The target is a bacterial dihydrolipoyl dehydrogenase.

Target sequence: MGLTEAQAQEKGLEVQVGKFPFTALGKAQVLAETAGFVKIVGDGKSGQILGVHIIGPRATDLIAVGGLAVELKASMEQLAETIFAHPTISEAVKEAAEDFLGRAIHLPQRKG

Starting binder sequence: MSEAEADRQNRLAESYVRRGEPARAIAVLERILAEVTDPIYRENAEMVLRNVRRGRPMYQPPN

Co-folded model of the target and the binder:
Amino acid sequence: MGLTEAQAQEKGLEVQVGKFPFTALGKAQVLAETAGFVKIVGDGKSGQILGVHIIGPRATDLIAVGGLAVELKASMEQLAETIFAHPTISEAVKEAAEDFLGRAIHLPQRKG
Amino acid sequence: MSEAEADRQNRLAESYVRRGEPARAIAVLERILAEVTDPIYRENAEMVLRNVRRGRPMYQPPN
Repeated sequence: MGLTEAQAQEKGLEVQVGKFPFTALGKAQVLAETAGFVKIVGDGKSGQILGVHIIGPRATDLIAVGGLAVELKASMEQLAETIFAHPTISEAVKEAAEDFLGRAIHLPQRKG
Repeated sequence: MSEAEADRQNRLAESYVRRGEPARAIAVLERILAEVTDPIYRENAEMVLRNVRRGRPMYQPPN
């Protein structure tokens, strides 16, 4: 949903990315063996969400959240503060927003 | 390999699996694993390689 990283770069935007793998959600062994991750593309200056991408198995709820966030021009802060039902794959969207913001608790900081 | 190139290569590998060409998908995925540095991309490549080598799709939803 929305712009890819490459599309946002082609528009001359200051692009920043947040990512979160499904394996990092899982305290349960099933999620630890599920390939895939969420990639969120945002404007590095404003924190506006430009695109939400699910790499891997698609869930209807994840697609809908991404589409709504892009349509409403939501910020990464708003998405990171949204309460998601736990435990669900939808939490990966929240965690990818946290990664964009440099607040990923379950991943190493990857600001470069 | 850049993340943008890895994204393109992941889509290519998925296309090969979908077309019934898993050997070509494996070659692409092995290249990703050899050339990408981001740990999320690397972990993902390792997992999808296992799936394809077992004759499965790259991605499956959790049980």

All structures here, and every gain, loss or lack of effect, are computed rather than measured.

## Variant 1: A4D

A4, in the binder's first helix, has no lasting contact with the target. What does an aspartate do there?

Prediction: The variant is superior by the score and becomes the incumbent. D4 forms a salt bridge with target K39, hydrogen-bonds to the backbone of target E5 and A6, and rests against E5. These contacts probably outweigh both the nearby negative charge of E5 and the loss of hydrogen bonds from binder Y41 and E43.

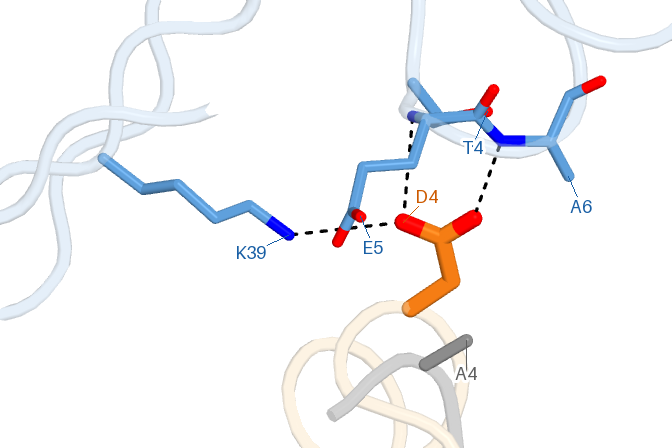
A4D beside target E5, A6 and K39, with the old side chain gray, the new one orange and target residues blue. Only one of the repeated predictions is pictured each time, with dashes for its possible hydrogen bonds; the description keeps to bonds found in a majority of the models.

## Variant 2: E3L+Y59G

Binder E3, in the first helix, pairs with target K19 but lies near the like-charged E5. Binder Y59, in the tail loop, covers target A35, G36, I55, G56 and P57. How do leucine and glycine fare in their places?

Prediction: The effect is strongly negative, and no reliable complex emerges. Leucine cannot form a salt bridge, and glycine has no side chain to cover the tyrosine's patch. Either loss could be responsible.

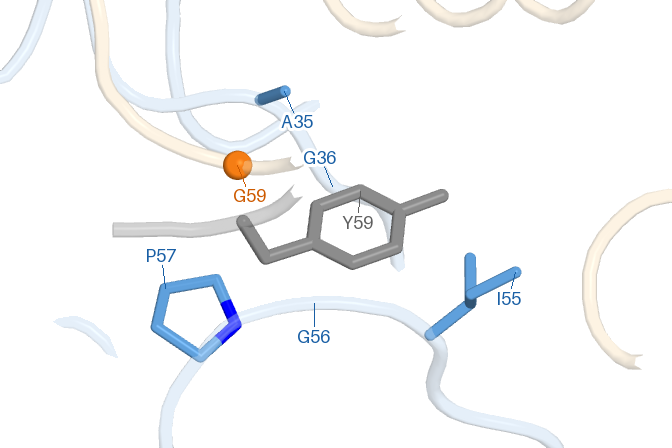
Y59G, overlaid on the incumbent's pose, with target A35, G36, I55, G56 and P57.

## Variant 3: P39N+Y59I

Binder P39, at the start of the third helix, holds no steady contact in the incumbent, while Y59 lies across the target patch around G56. What follows from asparagine at 39 and isoleucine at 59?

Prediction: This variant is far inferior by the score, and its placement is uncertain. A short, branched isoleucine may be a poor substitute for a flat ring against glycine-rich backbone, although P39N could contribute too.

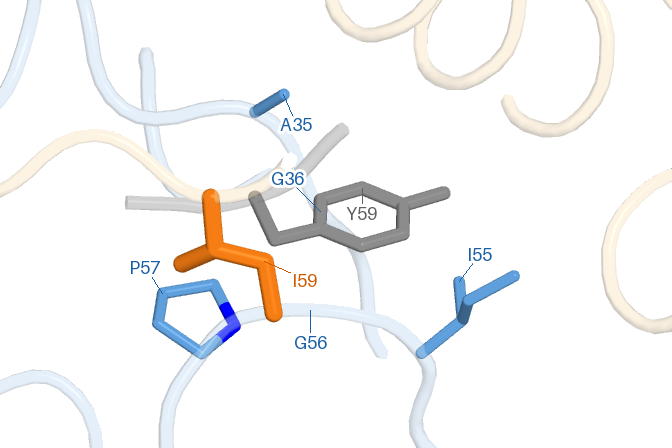
Y59I, superimposed on the incumbent's pose, with target A35, G36, I55, G56 and P57.

## Variant 4: P39L

Binder P39 has no regular partner on the target. Does leucine alone make a difference?

Prediction: Predicted affinity is essentially unchanged, so the incumbent stays. L39 finds no lasting partner either. Proline is evidently dispensable here, which hints that Y59I was the costlier change in variant 3.

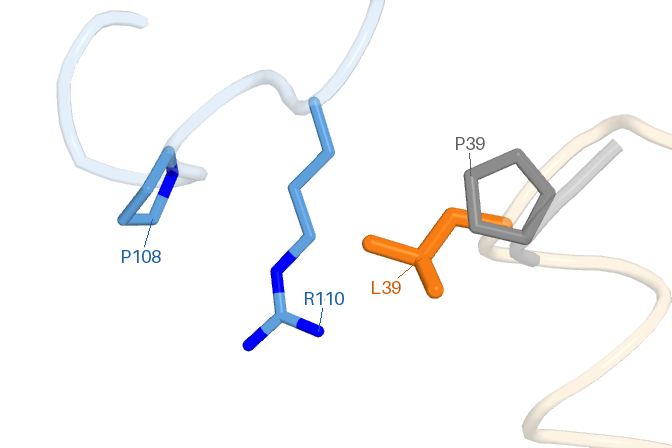
P39L near target P108 and R110.

## Variant 5: D4G+N44R

Binder D4 engages target E5, A6 and K39. Binder N44, in the third helix, hydrogen-bonds to the backbone of target G36 and leans on F37. What happens with glycine and arginine?

Prediction: The pair is expected to hurt badly, and the binder has no dependable position. Glycine removes the aspartate's contacts and can loosen a helix, while arginine may be too long for the asparagine's site. This variant cannot separate the two.

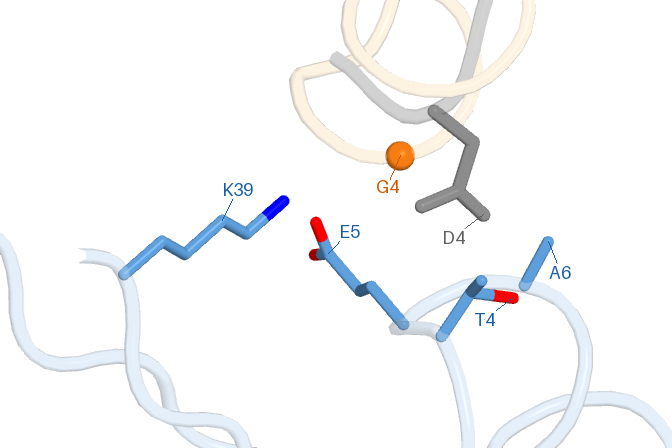
D4G with target T4, E5, A6 and K39.

## Variant 6: D4K+P61Y

Binder D4 bridges to target K39 and bonds to the backbone of E5 and A6; P61, in the binder's tail, touches target P57. What comes of reversing the charge at 4 and adding a ring at 61?

Prediction: Predicted affinity falls. K4 keeps only a contact with target A6, while Y61 touches target P57 and A59. Losing the salt bridge and backbone bonds is a plausible cause, though the tyrosine's share is unknown.

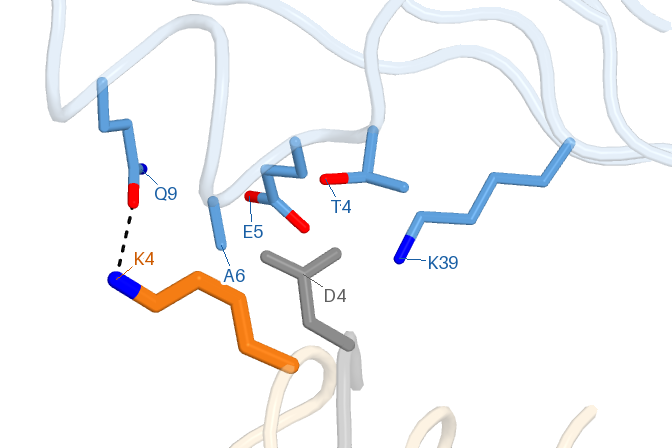
D4K with target E5, A6, Q9 and K39.

## Variant 7: Y41K+Y59W

Binder Y41, in the third helix, lies against target K19 and F37, and Y59 covers the patch around target G56. How does the design respond to lysine and tryptophan?

Prediction: It is much inferior by the score, with no trustworthy binding mode. Lysine replaces an aromatic contact with a positive charge beside target K19, and tryptophan may be too bulky for the tyrosine's site. Both explanations remain open.

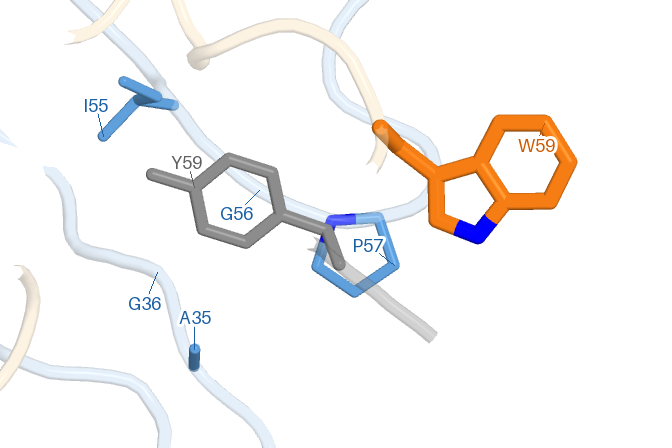
Y59W, placed on the incumbent's pose, with target A35, G36, I55, G56 and P57.

## Variant 8: E3I+I40V

Binder E3 forms a salt bridge with target K19, and I40, in the third helix, nestles against target K19, P21 and F37. What is the effect of isoleucine at 3 and valine at 40?

Prediction: Predicted affinity drops sharply, and the complex cannot be modelled with confidence. Valine is only one carbon smaller, but that may loosen a close fit. Removing the acid at 3, as variant 2 also did, could matter as well.

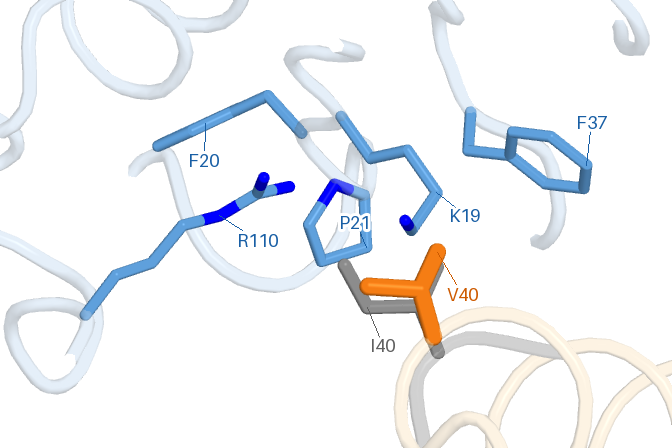
I40V with target K19, F20, P21 and F37.

## Variant 9: P39F+E43Q

In the binder's third helix, P39 lacks a steady partner and E43 only grazes target T23. What do phenylalanine and glutamine bring?

Prediction: The effect is positive, and this variant becomes the incumbent. F39 reaches target Q109, Q43 brushes target P21 and T23, and binder Y41 regains its hydrogen bond to target K39. The ring's added contact or the removal of a charge at the interface's edge may help, but neither is tested alone.

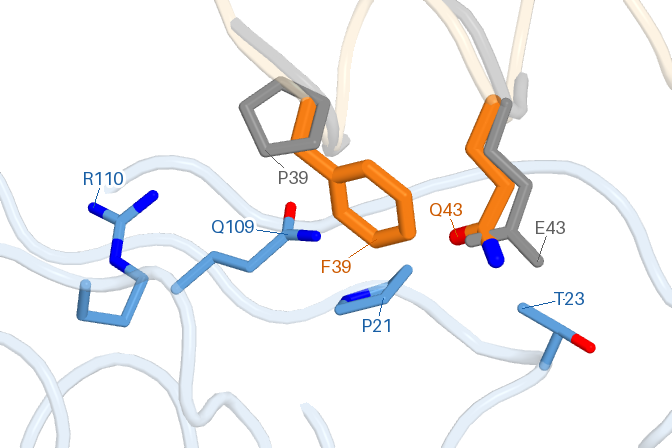
P39F+E43Q with target P21, T23, Q109 and R110.

## Variant 10: P61F+P62D

In the binder's tail, P61 touches target P57, and P62 sits against target V30, L31 and I89. How do phenylalanine and aspartate compare?

Prediction: They are expected to hurt. F61 spreads over target L31, P57 and R58, but D62 makes no lasting contact. A charged side chain probably suits this hydrophobic patch poorly, and losing both prolines may make the tail more mobile.

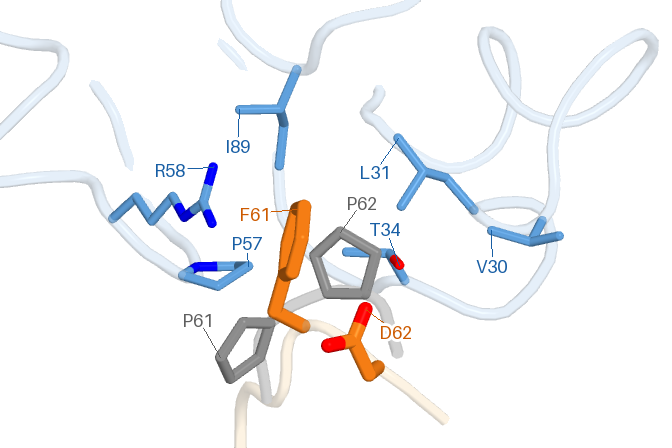
P61F+P62D with target V30, L31, P57, R58 and I89.

## Variant 11: D4N+D38L

Binder D4 pairs with target K39 and bonds to the backbone of E5 and A6. D38, in the loop before the binder's third helix, pairs with target K19. What if both become neutral?

Prediction: The variant is far inferior by the score and adopts no convincing pose. Asparagine can still form hydrogen bonds, but neither new residue can form a salt bridge, suggesting that at least one of these charge pairs matters.

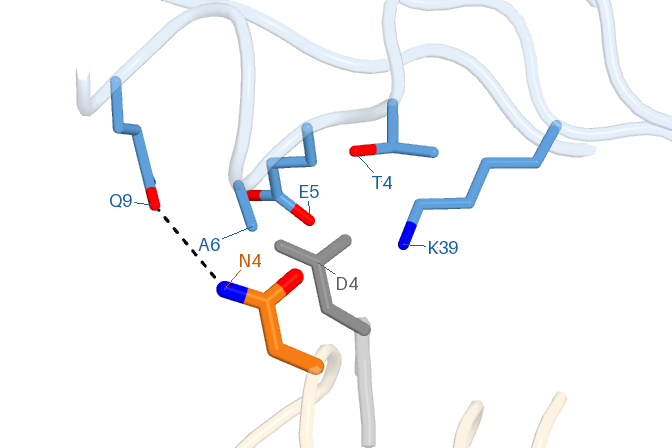
D4N with target E5, A6, Q9 and K39.

## Variant 12: N44R

Binder N44 bonds to the backbone of target G36 and rests on F37. What does arginine do here by itself?

Prediction: The effect is strongly negative, leaving the binding mode unresolved. A short amide appears to fit close to the target backbone where a long, charged side chain cannot. This change is enough to account for variant 5, which therefore says little about D4G.

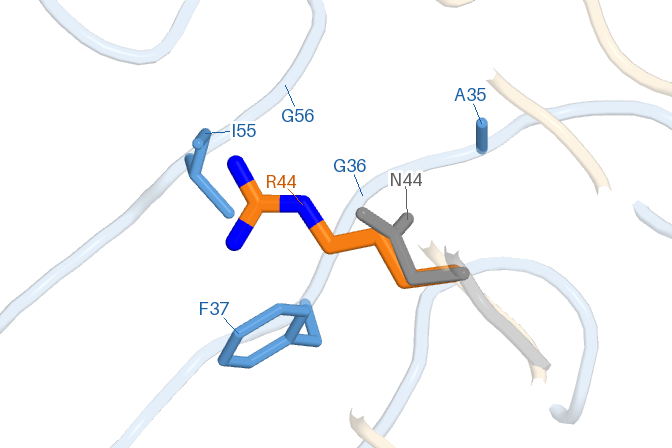
N44R, overlaid on the incumbent's pose, with target A35, G36, F37, I55 and G56.

## Variant 13: E3D+M58P

Binder E3 pairs with target K19 and lies near E5, while M58, in the tail loop, only skims target A35. What results from a shorter acid and a proline?

Prediction: Predicted affinity rises, and this variant is the new incumbent. The contacts do not explain the gain: D3 loses the salt bridge and stays near E5, P58 still only skims A35, and binder Y41 loses its hydrogen bond to target K39. Proline might steady the loop next to binder Y59, but its effect is not isolated.

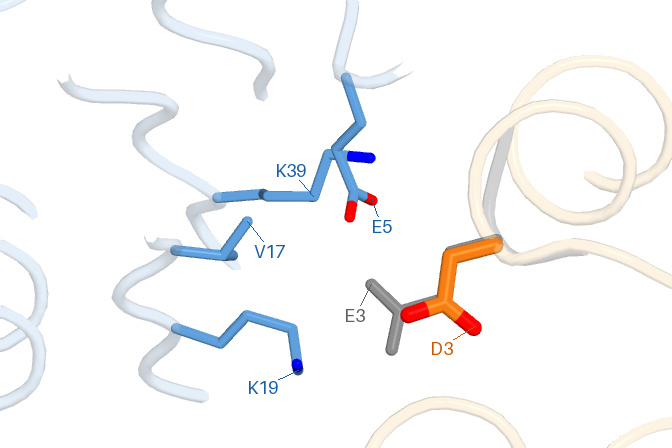
E3D with target E5, V17, K19 and K39.

## Variant 14: I40Q+N63D

Binder I40 fits against target K19, P21 and F37, and the terminal N63 lightly touches target V30. How do glutamine and aspartate perform?

Prediction: They are expected to hurt greatly. Q40 keeps the same neighbors, but a polar amide probably suits them less well. D63 has no steady contact, and the tail loosens, with binder P61 leaving target P57 and P62 leaving L31. Either site could drive the loss.

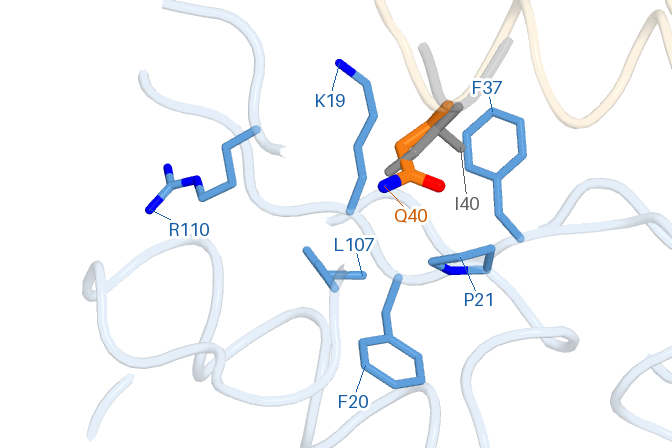
I40Q with target K19, F20, P21 and F37.

## Variant 15: D4A+Y59F

Binder D4 holds target E5, A6 and K39, and Y59 spans the patch around target G56. What happens when the first reverts to alanine and the second loses its hydroxyl?

Prediction: Predicted affinity falls steeply. A4 makes no lasting contact, whereas F59 covers the same residues as tyrosine; the tail prolines also lose some contacts. Given variant 1, the missing aspartate is likely part of the cause, but the hydroxyl may matter too.

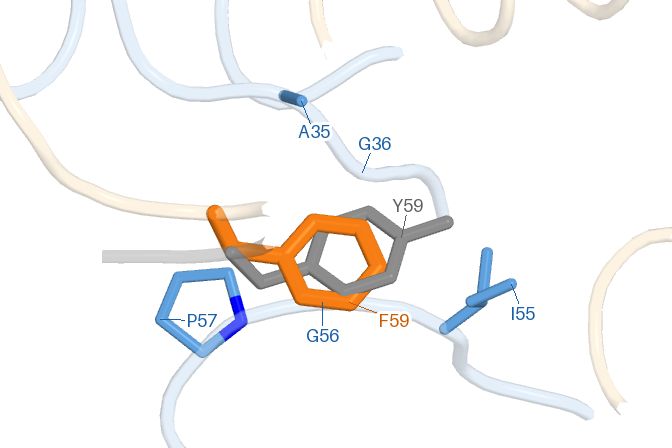
Y59F with target A35, G36, I55, G56 and P57.

## Variant 16: Q43I+M47H

In the binder's third helix, Q43 brushes target P21 and T23, while M47 stretches along target T23, E33, T34 and A35. How do isoleucine and histidine fare?

Prediction: The variant is inferior by the score. I43 just grazes T23, and H47 retains only A35. A flexible methionine probably follows this surface better than a rigid, polar ring, although Q43I may contribute.

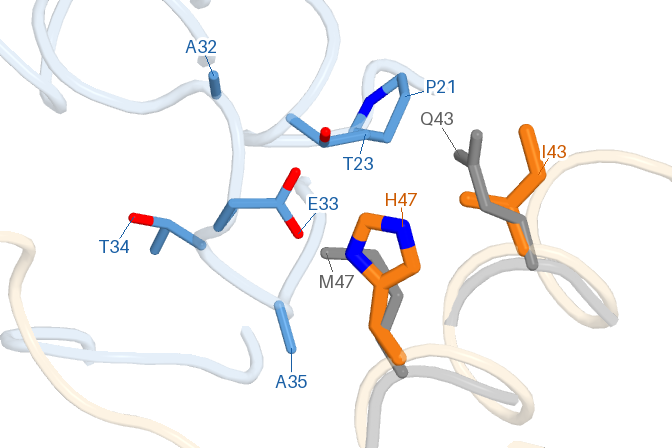
Q43I+M47H with target P21, T23, E33, T34 and A35.

## Variant 17: N10W+I40Y

Binder N10, in the first helix, has only slight contact with target F37 and I55, while I40 sits against target K19, P21 and F37. What do two large aromatic residues do?

Prediction: The effect is strongly negative. W10 meets target I55, and Y40 adds target R110 to its neighbors, but the binder shifts. Its D4 loses the hydrogen bond to target E5, and its Y41 leaves target K19. The extra bulk seems to displace established contacts.

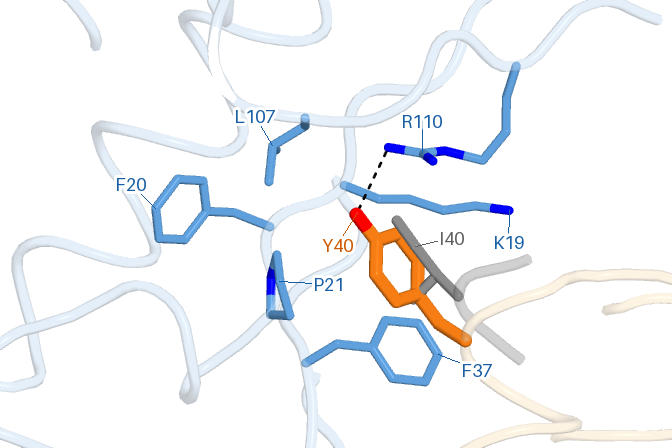
I40Y with target K19, P21, F37 and R110.

## Variant 18: D38Q+Q43M

Binder D38 forms a salt bridge with target K19, and Q43 lightly touches target P21 and T23. What is the result of glutamine at 38 and methionine at 43?

Prediction: Predicted affinity falls a long way, and no credible complex forms. As in variant 11, the charge at 38 is gone, making the lost salt bridge a reasonable suspect. Both variants, however, carry a second change.

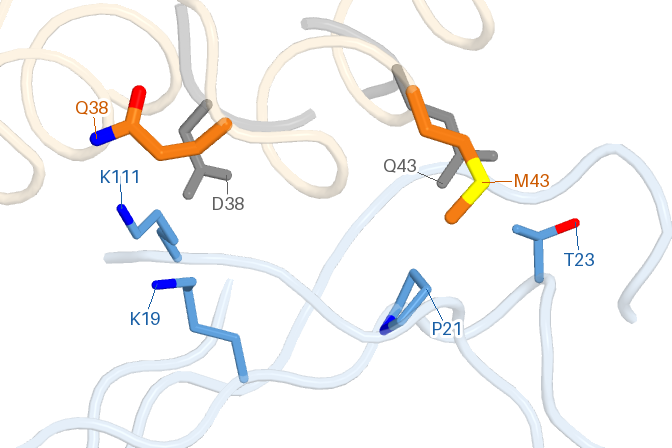
D38Q+Q43M with target K19, P21, T23 and K111.

## Variant 19: D4A+D7N

Binder D4 and D7, a turn apart in the first helix, both pair with target K39, and D4 also bonds to the backbone of target E5 and A6. What follows from alanine and asparagine?

Prediction: The pair is expected to hurt severely, and the binder's placement becomes unreliable. Target K39 loses both acidic partners, which probably undoes the anchoring of this helix.

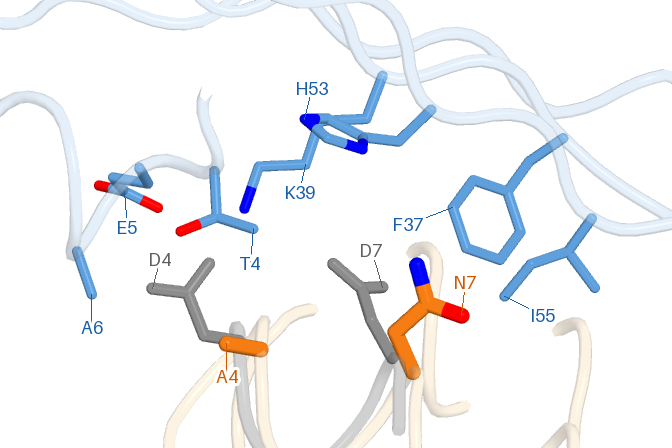
D4A+D7N with target E5, A6, F37 and K39.

## The resulting design

The best design is variant 13, which carries E3D+A4D+P39F+E43Q+M58P. It is far superior to the starting binder by the score, and its interface is modelled with confidence.

Final binder sequence: MSDDEADRQNRLAESYVRRGEPARAIAVLERILAEVTDFIYRQNAEMVLRNVRRGRPPYQPPN

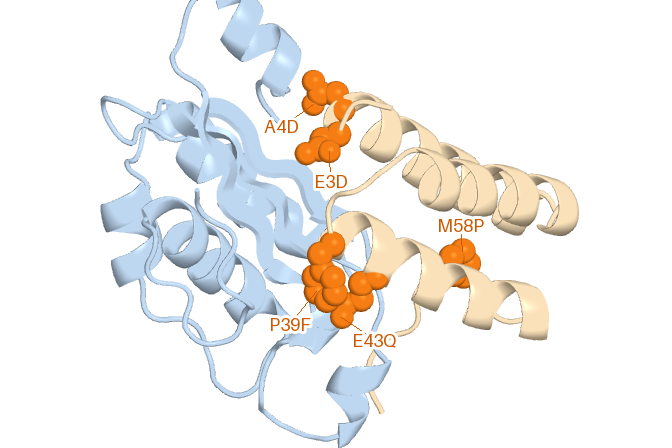
The final complex, with the target pale blue, the binder pale orange and side chains that differ from the start as orange spheres.

## What the target wants

The predictions favor acidic binder residues facing the target's lysines: D4 and D7 at K39, and D38 at K19. The evidence is clearest for D4, which helps as a lone change and also bonds to the backbone of target E5 and A6.

Around target F37, they favor a close fit from the binder's third helix: a medium-sized hydrophobic I40, an aromatic Y41 and a short amide, N44, bonded to the backbone of target G36. Flexible M47 follows the neighboring surface. In the binder's tail, Y59 covers the patch around target G56, while P61 and P62 meet target P57 and the hydrophobic V30, L31 and I89. Binder positions 3, 39, 43 and 58 accept some substitutions.

The clearest thing to avoid is arginine at binder position 44. On the weaker evidence of paired changes, the predictions also disfavor neutralizing the aspartates at 4, 7 and 38, altering the size or polarity of I40, replacing Y41, M47 or Y59, putting a charge at 62, and adding bulk that shifts the pose.